An arginine on a loop of flavin reductase, our target, meets both chains of the starting antibody Fv, forming salt bridges with acidic side chains and resting against aromatic rings. All structures and binding outcomes here are computed, not measured.

Target sequence: MKRQSAAKIDTPFDPLALRRVLGRFATGVAVVTAEGGEAGMVGMTMSSFNSVSLDPPLVLFSVARSALSLPVLRGAQGYGISILGHHQEHVSNRFARPLEDKWSGVEVRRGESQVPLIEGALAHLECAPYACHEGGDHEVFIARVLRFSAADGGDPLIFFGGRYRALASGEAGHGQPSHASQGQRP

Starting Fv: VH: QVQLVQSGAEVKKPGSSVKVSCKASGGIFSASNNNWVRQAPGQGLEWMGGIDPMLGAPNYAQKFQGRVTITADKSTSTAYMELSSLRSEDTAVYYCARDLGENDPRFFGFEVWGQGTTVTVSS VL: QSVLTQPPSASGTPGQRVTISCSGSSSKIGDYAINWYQQLPGTAPKLLIYDDKERDSGVPDRFSGSKSGTSASLAISGLQSEDEADYYCAAGVTDALIEVFGGGIKLTVL

Backbone model:
Amino acid sequence: MKRQSAAKIDTPFDPLALRRVLGRFATGVAVVTAEGGEAGMVGMTMSSFNSVSLDPPLVLFSVARSALSLPVLRGAQGYGISILGHHQEHVSNRFARPLEDKWSGVEVRRGESQVPLIEGALAHLECAPYACHEGGDHEVFIARVLRFSAADGGDPLIFFGGRYRALASGEAGHGQPSHASQGQRP
Amino acid sequence: QVQLVQSGAEVKKPGSSVKVSCKASGGIFSASNNNWVRQAPGQGLEWMGGIDPMLGAPNYAQKFQGRVTITADKSTSTAYMELSSLRSEDTAVYYCARDLGENDPRFFGFEVWGQGTTVTVSS
Amino acid sequence: QSVLTQPPSASGTPGQRVTISCSGSSSKIGDYAINWYQQLPGTAPKLLIYDDKERDSGVPDRFSGSKSGTSASLAISGLQSEDEADYYCAAGVTDALIEVFGGGIKLTVL
């Protein structure tokens, strides 16, 4: 049966228009890290982080096939995941580029599995490889969560419409009302 | 370390076409989009379009839609821009440029530029 | 016409601080990442500032970017004669990977 390829699959479309539509889905921002042995530490910013399962405990993220860090992530024995706070925009920018020195000036600790974890993040996960799947121009990594922690408070770094955003200012959970005349509003 | 080297200057007649090449070296060719920016004499910079070398999918500024064709050849690490139906106002320096983003669809501006290719359209 | 508007020229003397502006004409400039480029005579443009305020590698800290409301600014402190160049702001539509340039401003160092 040869007619089965869909015409829209074979028809070029504007990938930048699609990217604009996808940007309507607001996300947090994470940095995925690994120990690369002789290559040293690697780290990569992504907004593709998501939960998959609680039993077993699984998360996912995707990595562009063109990314310089991909070979190290494929061979890694474990991953660190640092979910960034709203003050960490500069960290997100640093790890989103293929800079020769991403790590200078970044405070890092090592998890029990020796993966790098970025200090000041809202949450940290240490993960083991679980599966890796082809995803077009990306590879989809599924990782098994071994350990996790979260900061006591703080607001997330948000990515929406191709830009960093913050949660609106306003008191949640402590009884402090939002002030109409003041407060930082995104 | 990423470098872009463009083809040499061209002199063209109105109504003809020009095809400018941009060869990348250093880094990974498919790691970022290849873009084209022109500058007419004494004028500002004007984005014309770009291409994702992995997808082979170009994006064009509306002003050039229908006249510009942007392609990429991964095997030679070379991008091309062809402008057809040339007019005297197409006389300009044509630059190729690349951003250096890695994974997410973030844009960090054009960090790497070619040396420019002068195209002169005259009768 | 350009989405971004820049004055055609500016001037300053060595050692001064100058501020070069860029304003949006038809859309909220706050929805775009603003990049700044320097173009010395006869050369290709050079990226100075990306994402409103981040300096590109090797750019001296006397160059700084900011964005507020409907405008963006490039400030150059300790002005030097080699800063004489054309300066372009550009709106990076990051979810579309499009760069829209302003008209440029010629900075003269007197």
């Amino acid at each position: 049966m040869k007619r089965q390829s869909a015409a829209k699959i074979d028809t070029p479309f504007d990938p930048l228009a699609l990217r604009r539509v996808l940007g309507r889905f607001a996300t947090g921002v994470a940095v995925v890290t690994a120990e690369g042995g002789e290559a040293g530490m690697v780290g990569m910013t992504m907004s593709s982080f998501n939960s998959v399962s609680l039993d077993p405990p699984l998360v996912l993220f995707s990595v562009a096939r063109s990314a310089l860090s991909l070979p190290v992530l494929r061979g890694a024995q474990g991953y660190g995941i640092s979910i960034l706070g709203h003050h960490q925009e500069h960290v997100s920018n640093r790890f989103a580029r293929p800079l020769e020195d991403k790590w200078s000036g970044v405070e890092v600790r090592r998890g029990e599995s020796q993966v790098p974890l970025i200090e000041g993040a809202l949450a940290h996960l240490e993960c083991a490889p679980y599966a890796c799947h082809e995803g077009g121009d990306h590879e989809v990594f599924i990782a098994r969560v071994l350990r996790f922690s979260a900061a006591d408070g703080g607001d997330p770094l948000i990515f929406f419409g191709g830009r960093y955003r913050a949660l609106a200012s306003g008191e949640a959970g402590h009884g402090q009302p939002s002030h109409a005349s003041q407060g930082q509003r995104p | 370390q990423v470098q872009l080297v463009q083809s040499g200057a061209e002199v063209k007649k109105p109504g003809s076409s020009v095809k400018v090449s941009c060869k990348a070296s250093g880094g990974i060719f498919s790691a970022s989009n290849n873009n084209w920016v022109r500058q007419a004499p004494g004028q500002g910079l004007e984005w014309m379009g770009g291409i994702d070398p992995m997808l082979g999918a170009p994006n064009y500024a509306q002003k050039f839609q229908g006249r510009v064709t942007i392609t990429a050849d991964k095997s030679t690490s070379t991008a091309y821009m062809e402008l057809s139906s040339l007019r005297s106002e197409d006389t300009a320096v044509y630059y190729c440029a690349r951003d250096l983003g890695e994974n997410d669809p973030r844009f960090f501006g054009f960090e790497v530029w070619g040396q420019g290719t002068t195209v002169t359209v005259s009768s | 016409q350009s989405v971004l508007t820049q004055p055609p020229s500016a001037s300053g003397t060595p050692g001064q601080r100058v501020t070069i502006s860029c304003s949006g004409s038809s859309s909220k400039i706050g929805d775009y990442a603003i990049n700044w480029y320097q173009q010395l005579p006869g050369t290709a443009p050079k990226l100075l500032i990306y994402d409103d305020k981040e300096r590109d590698s090797g750019v001296p800290d006397r160059f700084s970017g900011s964005k507020s409301g409907t405008s963006a600014s490039l400030a150059i402190s300790g002005l030097q004669s080699e800063d004489e160049a054309d300066y372009y702001c550009a709106a990076g539509v990051t979810d579309a990977l499009i760069e829209v340039f302003g008209g440029g401003i010629k900075l003269t160092v007197l």

Numbering runs sequentially along each chain. Antibody residues are marked heavy or light; the rest, like that arginine, Arg97, are the target's. Each candidate is built from and compared with the parent, the best design so far.

We begin with light G30E+D52I, replacing two residues that only graze Arg163. The pair likely disfavors complex formation. No reliable pose emerges, and such faint original contacts do not explain the loss.

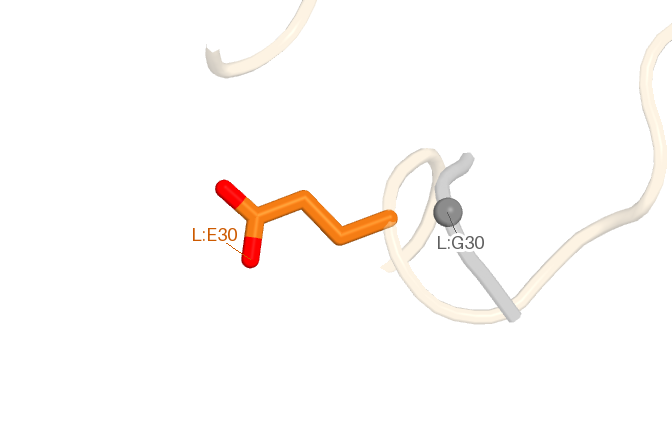
Light G30E has no target residue near enough to draw; close-ups show old side chains gray, new ones orange and target residues blue. Here and below, any dashes link polar atoms that lie close in one sampled model; the text follows the consensus of the predictions, so the two can differ.

In heavy E102I + light Y50E, the tyrosine being replaced hydrogen-bonds to Arg97. Heavy Glu102 lies against Met44, Ala67, Arg97 and Pro98, hydrogen-bonds to Leu68, Ser69 and Ala96, and pairs with Lys102. Make these swaps and predicted binding ends up weaker. The pose is uncertain, but isoleucine cannot reproduce a carboxylate's polar bonds, which may contribute.

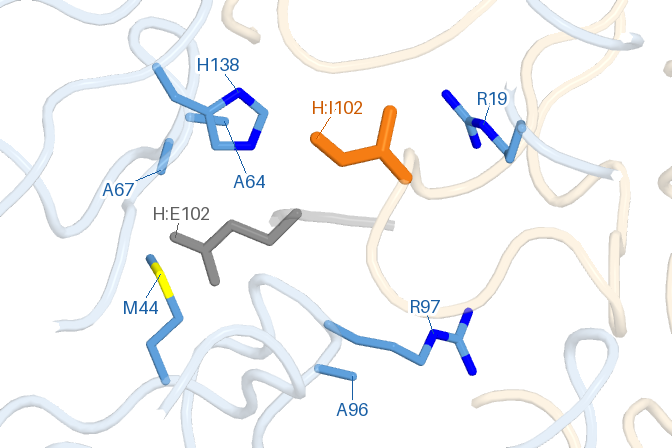
Heavy E102I, laid onto the parent's pose near Met44, Ala67, Ala96 and Arg97.

Heavy P105L + light D56E changes a proline touching Arg19 and an aspartate salt-bridged to Arg97. When these enter the parent, modelled binding improves. Heavy Leu105 settles against Thr45 and Phe159, light Glu56 keeps the bridge, and light Asp51 gains one to Arg163, although heavy Glu102 loses its own to Lys102. Burying the leucine plausibly helps, but neither swap is tested alone. Both carry forward.

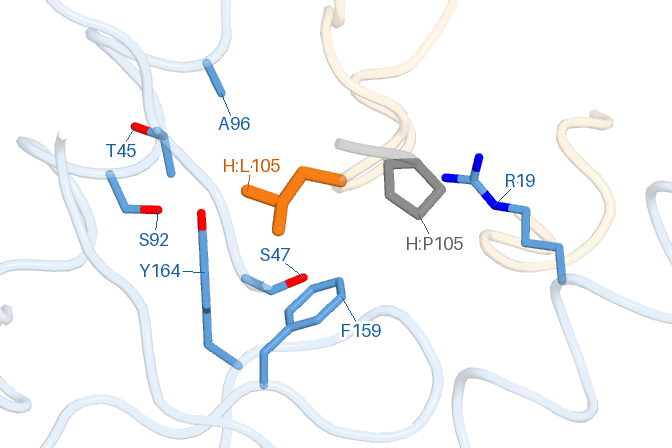
Heavy P105L with Arg19, Thr45 and Phe159.

Heavy D104G+F108H removes a salt bridge to Arg19 and a phenyl ring lying on Asn93, Ala96 and Arg97. This candidate is predicted to underperform the parent. With no dependable pose, either loss could be responsible.

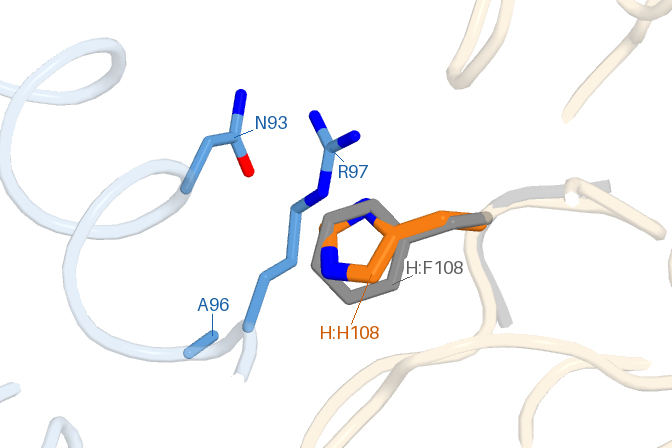
Heavy F108H beside Asn93, Ala96 and Arg97.

Heavy N103S+R106G shortens an asparagine bonded to the Ser62 and Ala64 backbone and removes an arginine resting on Phe159 and Tyr164. This likely leaves complex formation about unchanged, so the parent stays. Heavy Ser103 makes a backbone hydrogen bond with Ala96, while heavy Gly106 hardly reaches Phe159. Heavy Leu105 picks up Val29 and Met46, perhaps compensating.

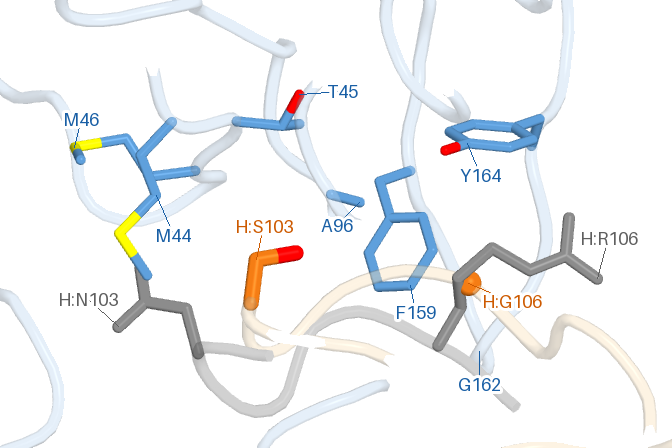
Heavy N103S+R106G with Met44, Ala96, Phe159 and Tyr164.

Heavy E102L+F108R alters the glutamate touching Ala96 and Pro98, and the ring beside Arg97. Swap these in and expected binding ends up far weaker. The complex cannot be placed confidently; an arginine so near Arg97 may bring charge repulsion.

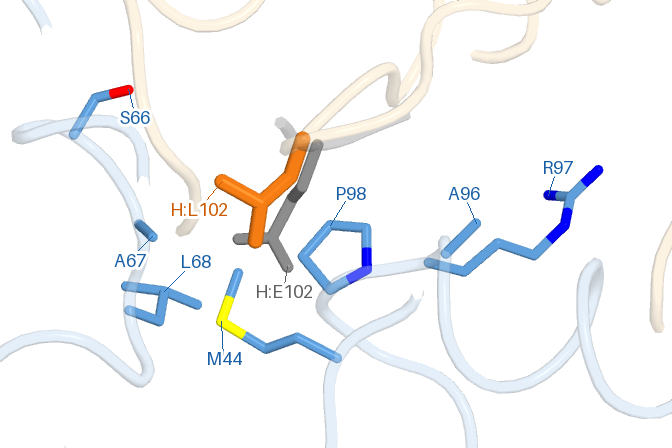
Heavy E102L with Met44, Ala96, Arg97 and Pro98.

Heavy L55I+N103D changes a leucine on Pro15 and the asparagine bonded to Ser62 and Ala64. When they are introduced, predicted binding holds steady, and the parent is retained. Heavy Ile55 still covers Pro15, but heavy Asp103 only brushes its surroundings. New hydrogen bonds from heavy Arg106 to Ser47 and Tyr164 may offset that.

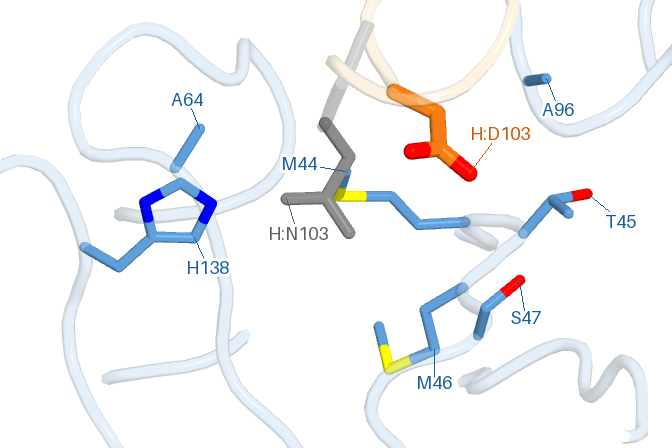
Heavy N103D among Thr45, Met46, Ser47 and Ala96.

Heavy D104W+F108L replaces the aspartate paired with Arg19 and the ring over Asn93, Ala96 and Arg97. The candidate falls far short of the parent in predicted binding. No trustworthy pose results; plausibly, tryptophan forfeits the charge pairing while leucine lacks the ring's flat face.

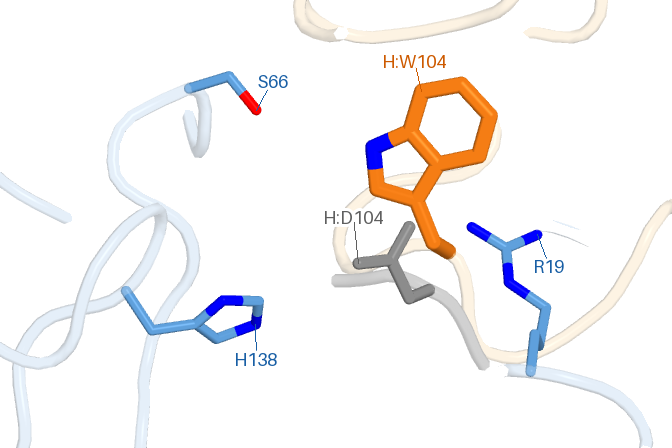
Heavy D104W near Arg19, Ser66 and His138.

Heavy N103D + light Y50F revisits the asparagine at Ser62 and Ala64 and strips the hydroxyl bonding to Asn93 and Arg97. Complex formation is likely little affected, and neither swap is kept. Heavy Asp103 hydrogen-bonds to Ala64 and His138. Light Phe50 still leans on Asn93 and Arg97, suggesting that the hydroxyl is dispensable.

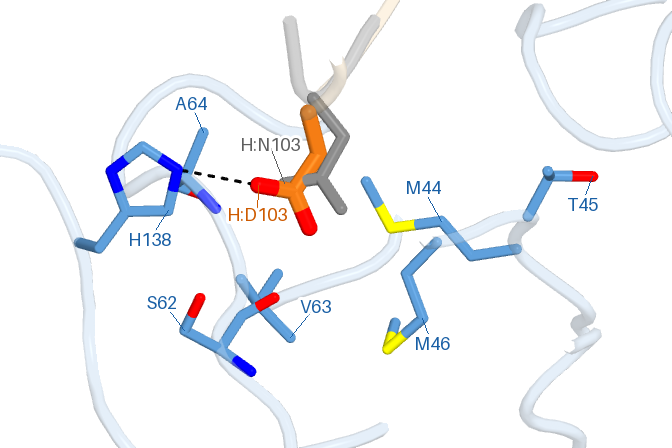
Heavy N103D with Ser62, Ala64 and His138.

Heavy E102Y + light E56D replaces the glutamate at Ala96 and Pro98 and reverts the acid paired with Arg97. Swap these in and the antibody is a weaker predicted binder. Yet heavy Tyr102 keeps the Ala96 backbone bond and adds packing against Met44, Ala67 and Arg97, while light Asp56 retains its bridge. Heavy Leu100 loses Arg97, but the contacts offer no clear explanation.

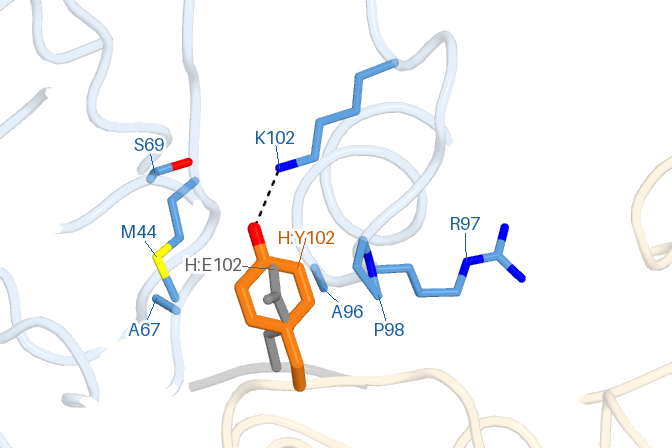
Heavy E102Y among Met44, Ala67, Ala96, Arg97 and Pro98.

Heavy E102V + light D95S changes that same glutamate by Pro98 and an aspartate touching Arg20. When both enter the parent, computed binding declines sharply. No convincing pose is found. Every replacement of heavy Glu102 accompanies a loss, hinting that its acid matters, though none is tested alone.

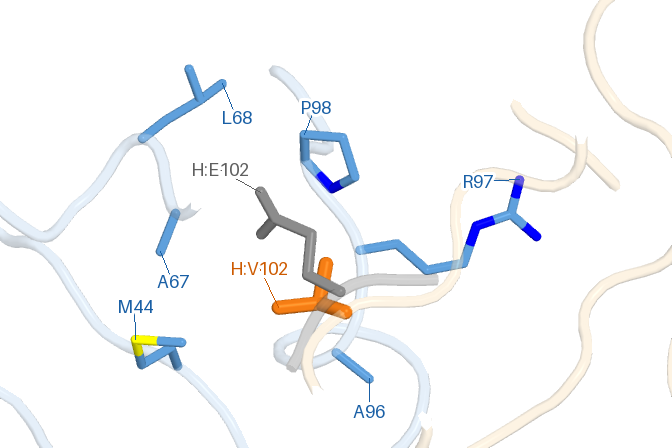
Heavy E102V near Ala67, Leu68, Ala96 and Pro98.

Heavy L55F+F108W enlarges the leucine on Pro15 and the ring on Asn93, Ala96 and Arg97. This candidate is expected to underperform the parent by a wide margin. Its placement is unresolved, so crowding is only a guess.

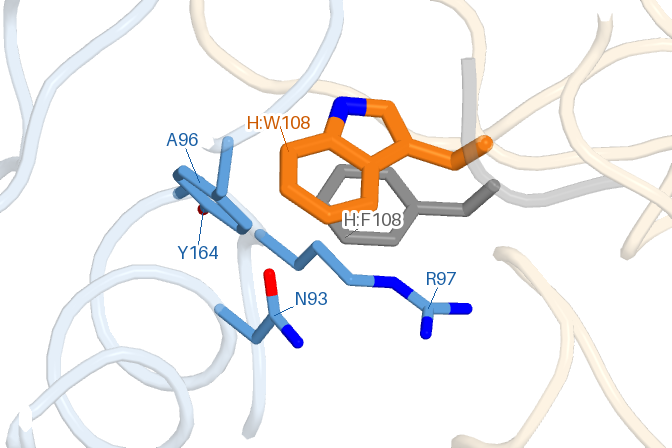
Heavy F108W with Asn93, Ala96, Arg97 and Tyr164.

Heavy F108V + light Y50H changes both aromatic residues that meet Asn93 and Arg97. The pair likely disfavors complex formation strongly. There is no reliable pose to inspect, but smaller side chains may leave this patch poorly covered.

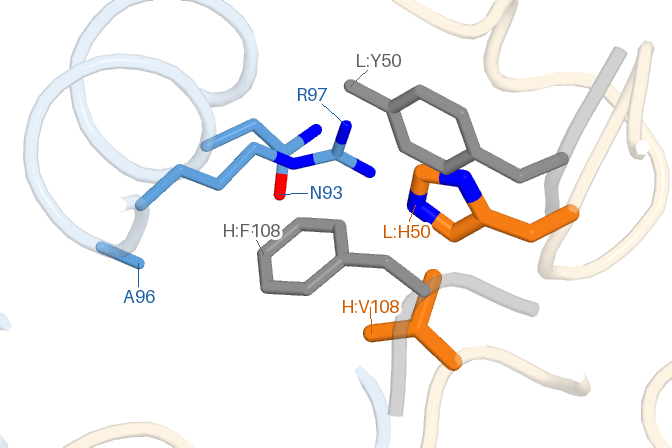
Heavy F108V + light Y50H around Asn93, Ala96 and Arg97.

Heavy I28N + light V93N replaces an isoleucine lying along Ser66, Ala67 and Leu68, and a valine without lasting target contact. Swap these in and predicted binding ends up stronger. Heavy Asn28 hydrogen-bonds to the Ser66 backbone and still touches Leu68; light Asn93 finds no steady partner. An amide may suit the loop's available backbone, though either swap could contribute. This becomes the parent.

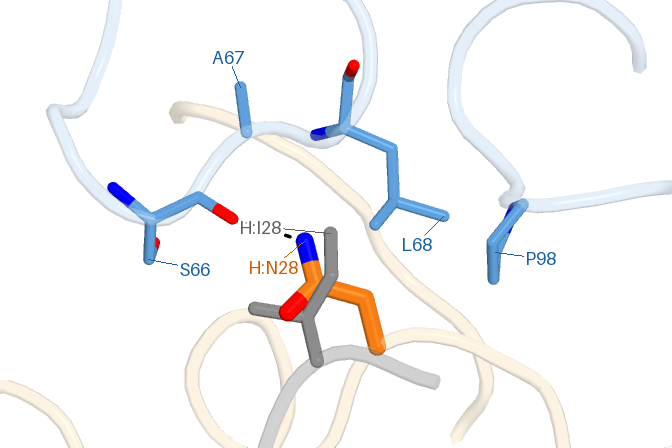
Heavy I28N beside Ser66, Ala67 and Leu68.

Heavy E111P + light D95L removes a glutamate bridged to Arg97 and an aspartate now resting on Arg19. When they are introduced, modelled binding improves greatly. Light Leu95 nestles against Arg19, Phe159 and Gly162, its backbone hydrogen-bonding to Arg19, and light Asn93 now bonds to the Gly161 backbone. Heavy Pro111 scarcely meets Arg97. Leucine may bury nonpolar surface while proline stiffens its loop, but their shares cannot be separated. Both are kept.

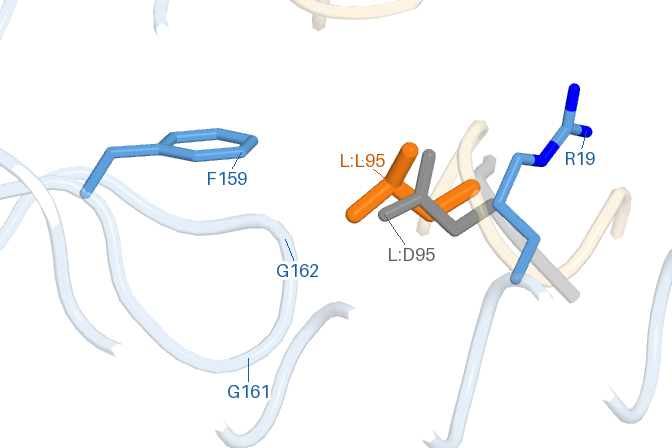
Light D95L with Arg19, Phe159, Gly161 and Gly162.

Heavy N103S+F107N changes an asparagine now bonded to the Thr45 backbone and a ring touching Phe159, Gly162, Arg163 and Tyr164. The candidate roughly matches the parent in predicted binding and is not adopted. Heavy Ser103 hydrogen-bonds to Ser66, while heavy Asn107 holds no steady contact. New contacts from light Leu95 and light Ala96 to Arg20 may compensate.

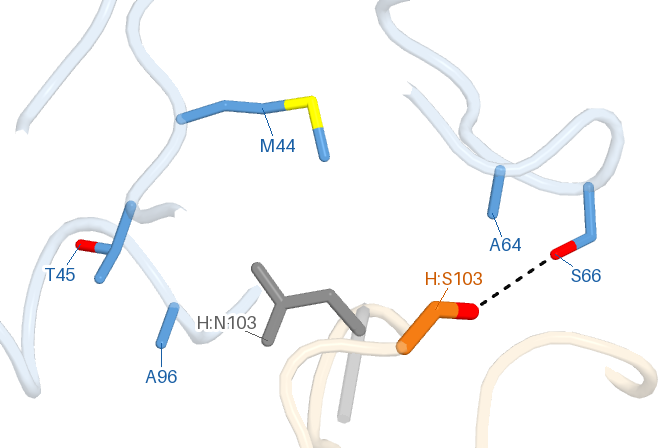
Heavy N103S near Thr45, Ala64 and Ser66.

The best design carries heavy I28N+P105L+E111P and light D56E+V93N+D95L. It is predicted to bind far better than the start, with a confidently modelled interface.

Final Fv: VH: QVQLVQSGAEVKKPGSSVKVSCKASGGNFSASNNNWVRQAPGQGLEWMGGIDPMLGAPNYAQKFQGRVTITADKSTSTAYMELSSLRSEDTAVYYCARDLGENDLRFFGFPVWGQGTTVTVSS VL: QSVLTQPPSASGTPGQRVTISCSGSSSKIGDYAINWYQQLPGTAPKLLIYDDKERESGVPDRFSGSKSGTSASLAISGLQSEDEADYYCAAGNTLALIEVFGGGIKLTVL

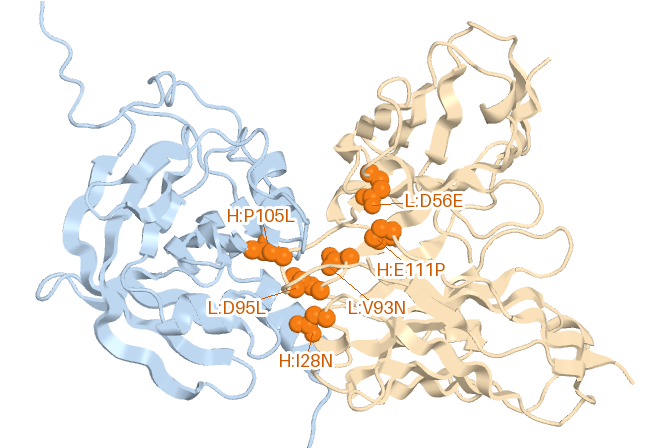
The final complex, with the target pale blue, the antibody pale orange and changed side chains as orange spheres.

The predictions favor a binder that covers Asn93, Ala96 and Arg97 with phenylalanine at heavy 108, supported by tyrosine or phenylalanine at light 50, an acid at light 56 and glutamate at heavy 102. They also favor leucines at heavy 105 and light 95 against Phe159, asparagines at heavy 28 and light 93 bonding to target backbone, and proline at heavy 111. Because swaps come in pairs, each preference is an inference.

Heavy 103 tolerates small polar residues, and heavy 106 and 107 each appear able to lose their large side chains. The changes to avoid are hydrophobic or aromatic replacements at heavy 102 and departures from phenylalanine at heavy 108. More tentatively, avoid losing the acid at heavy 104 or the six-membered ring at light 50.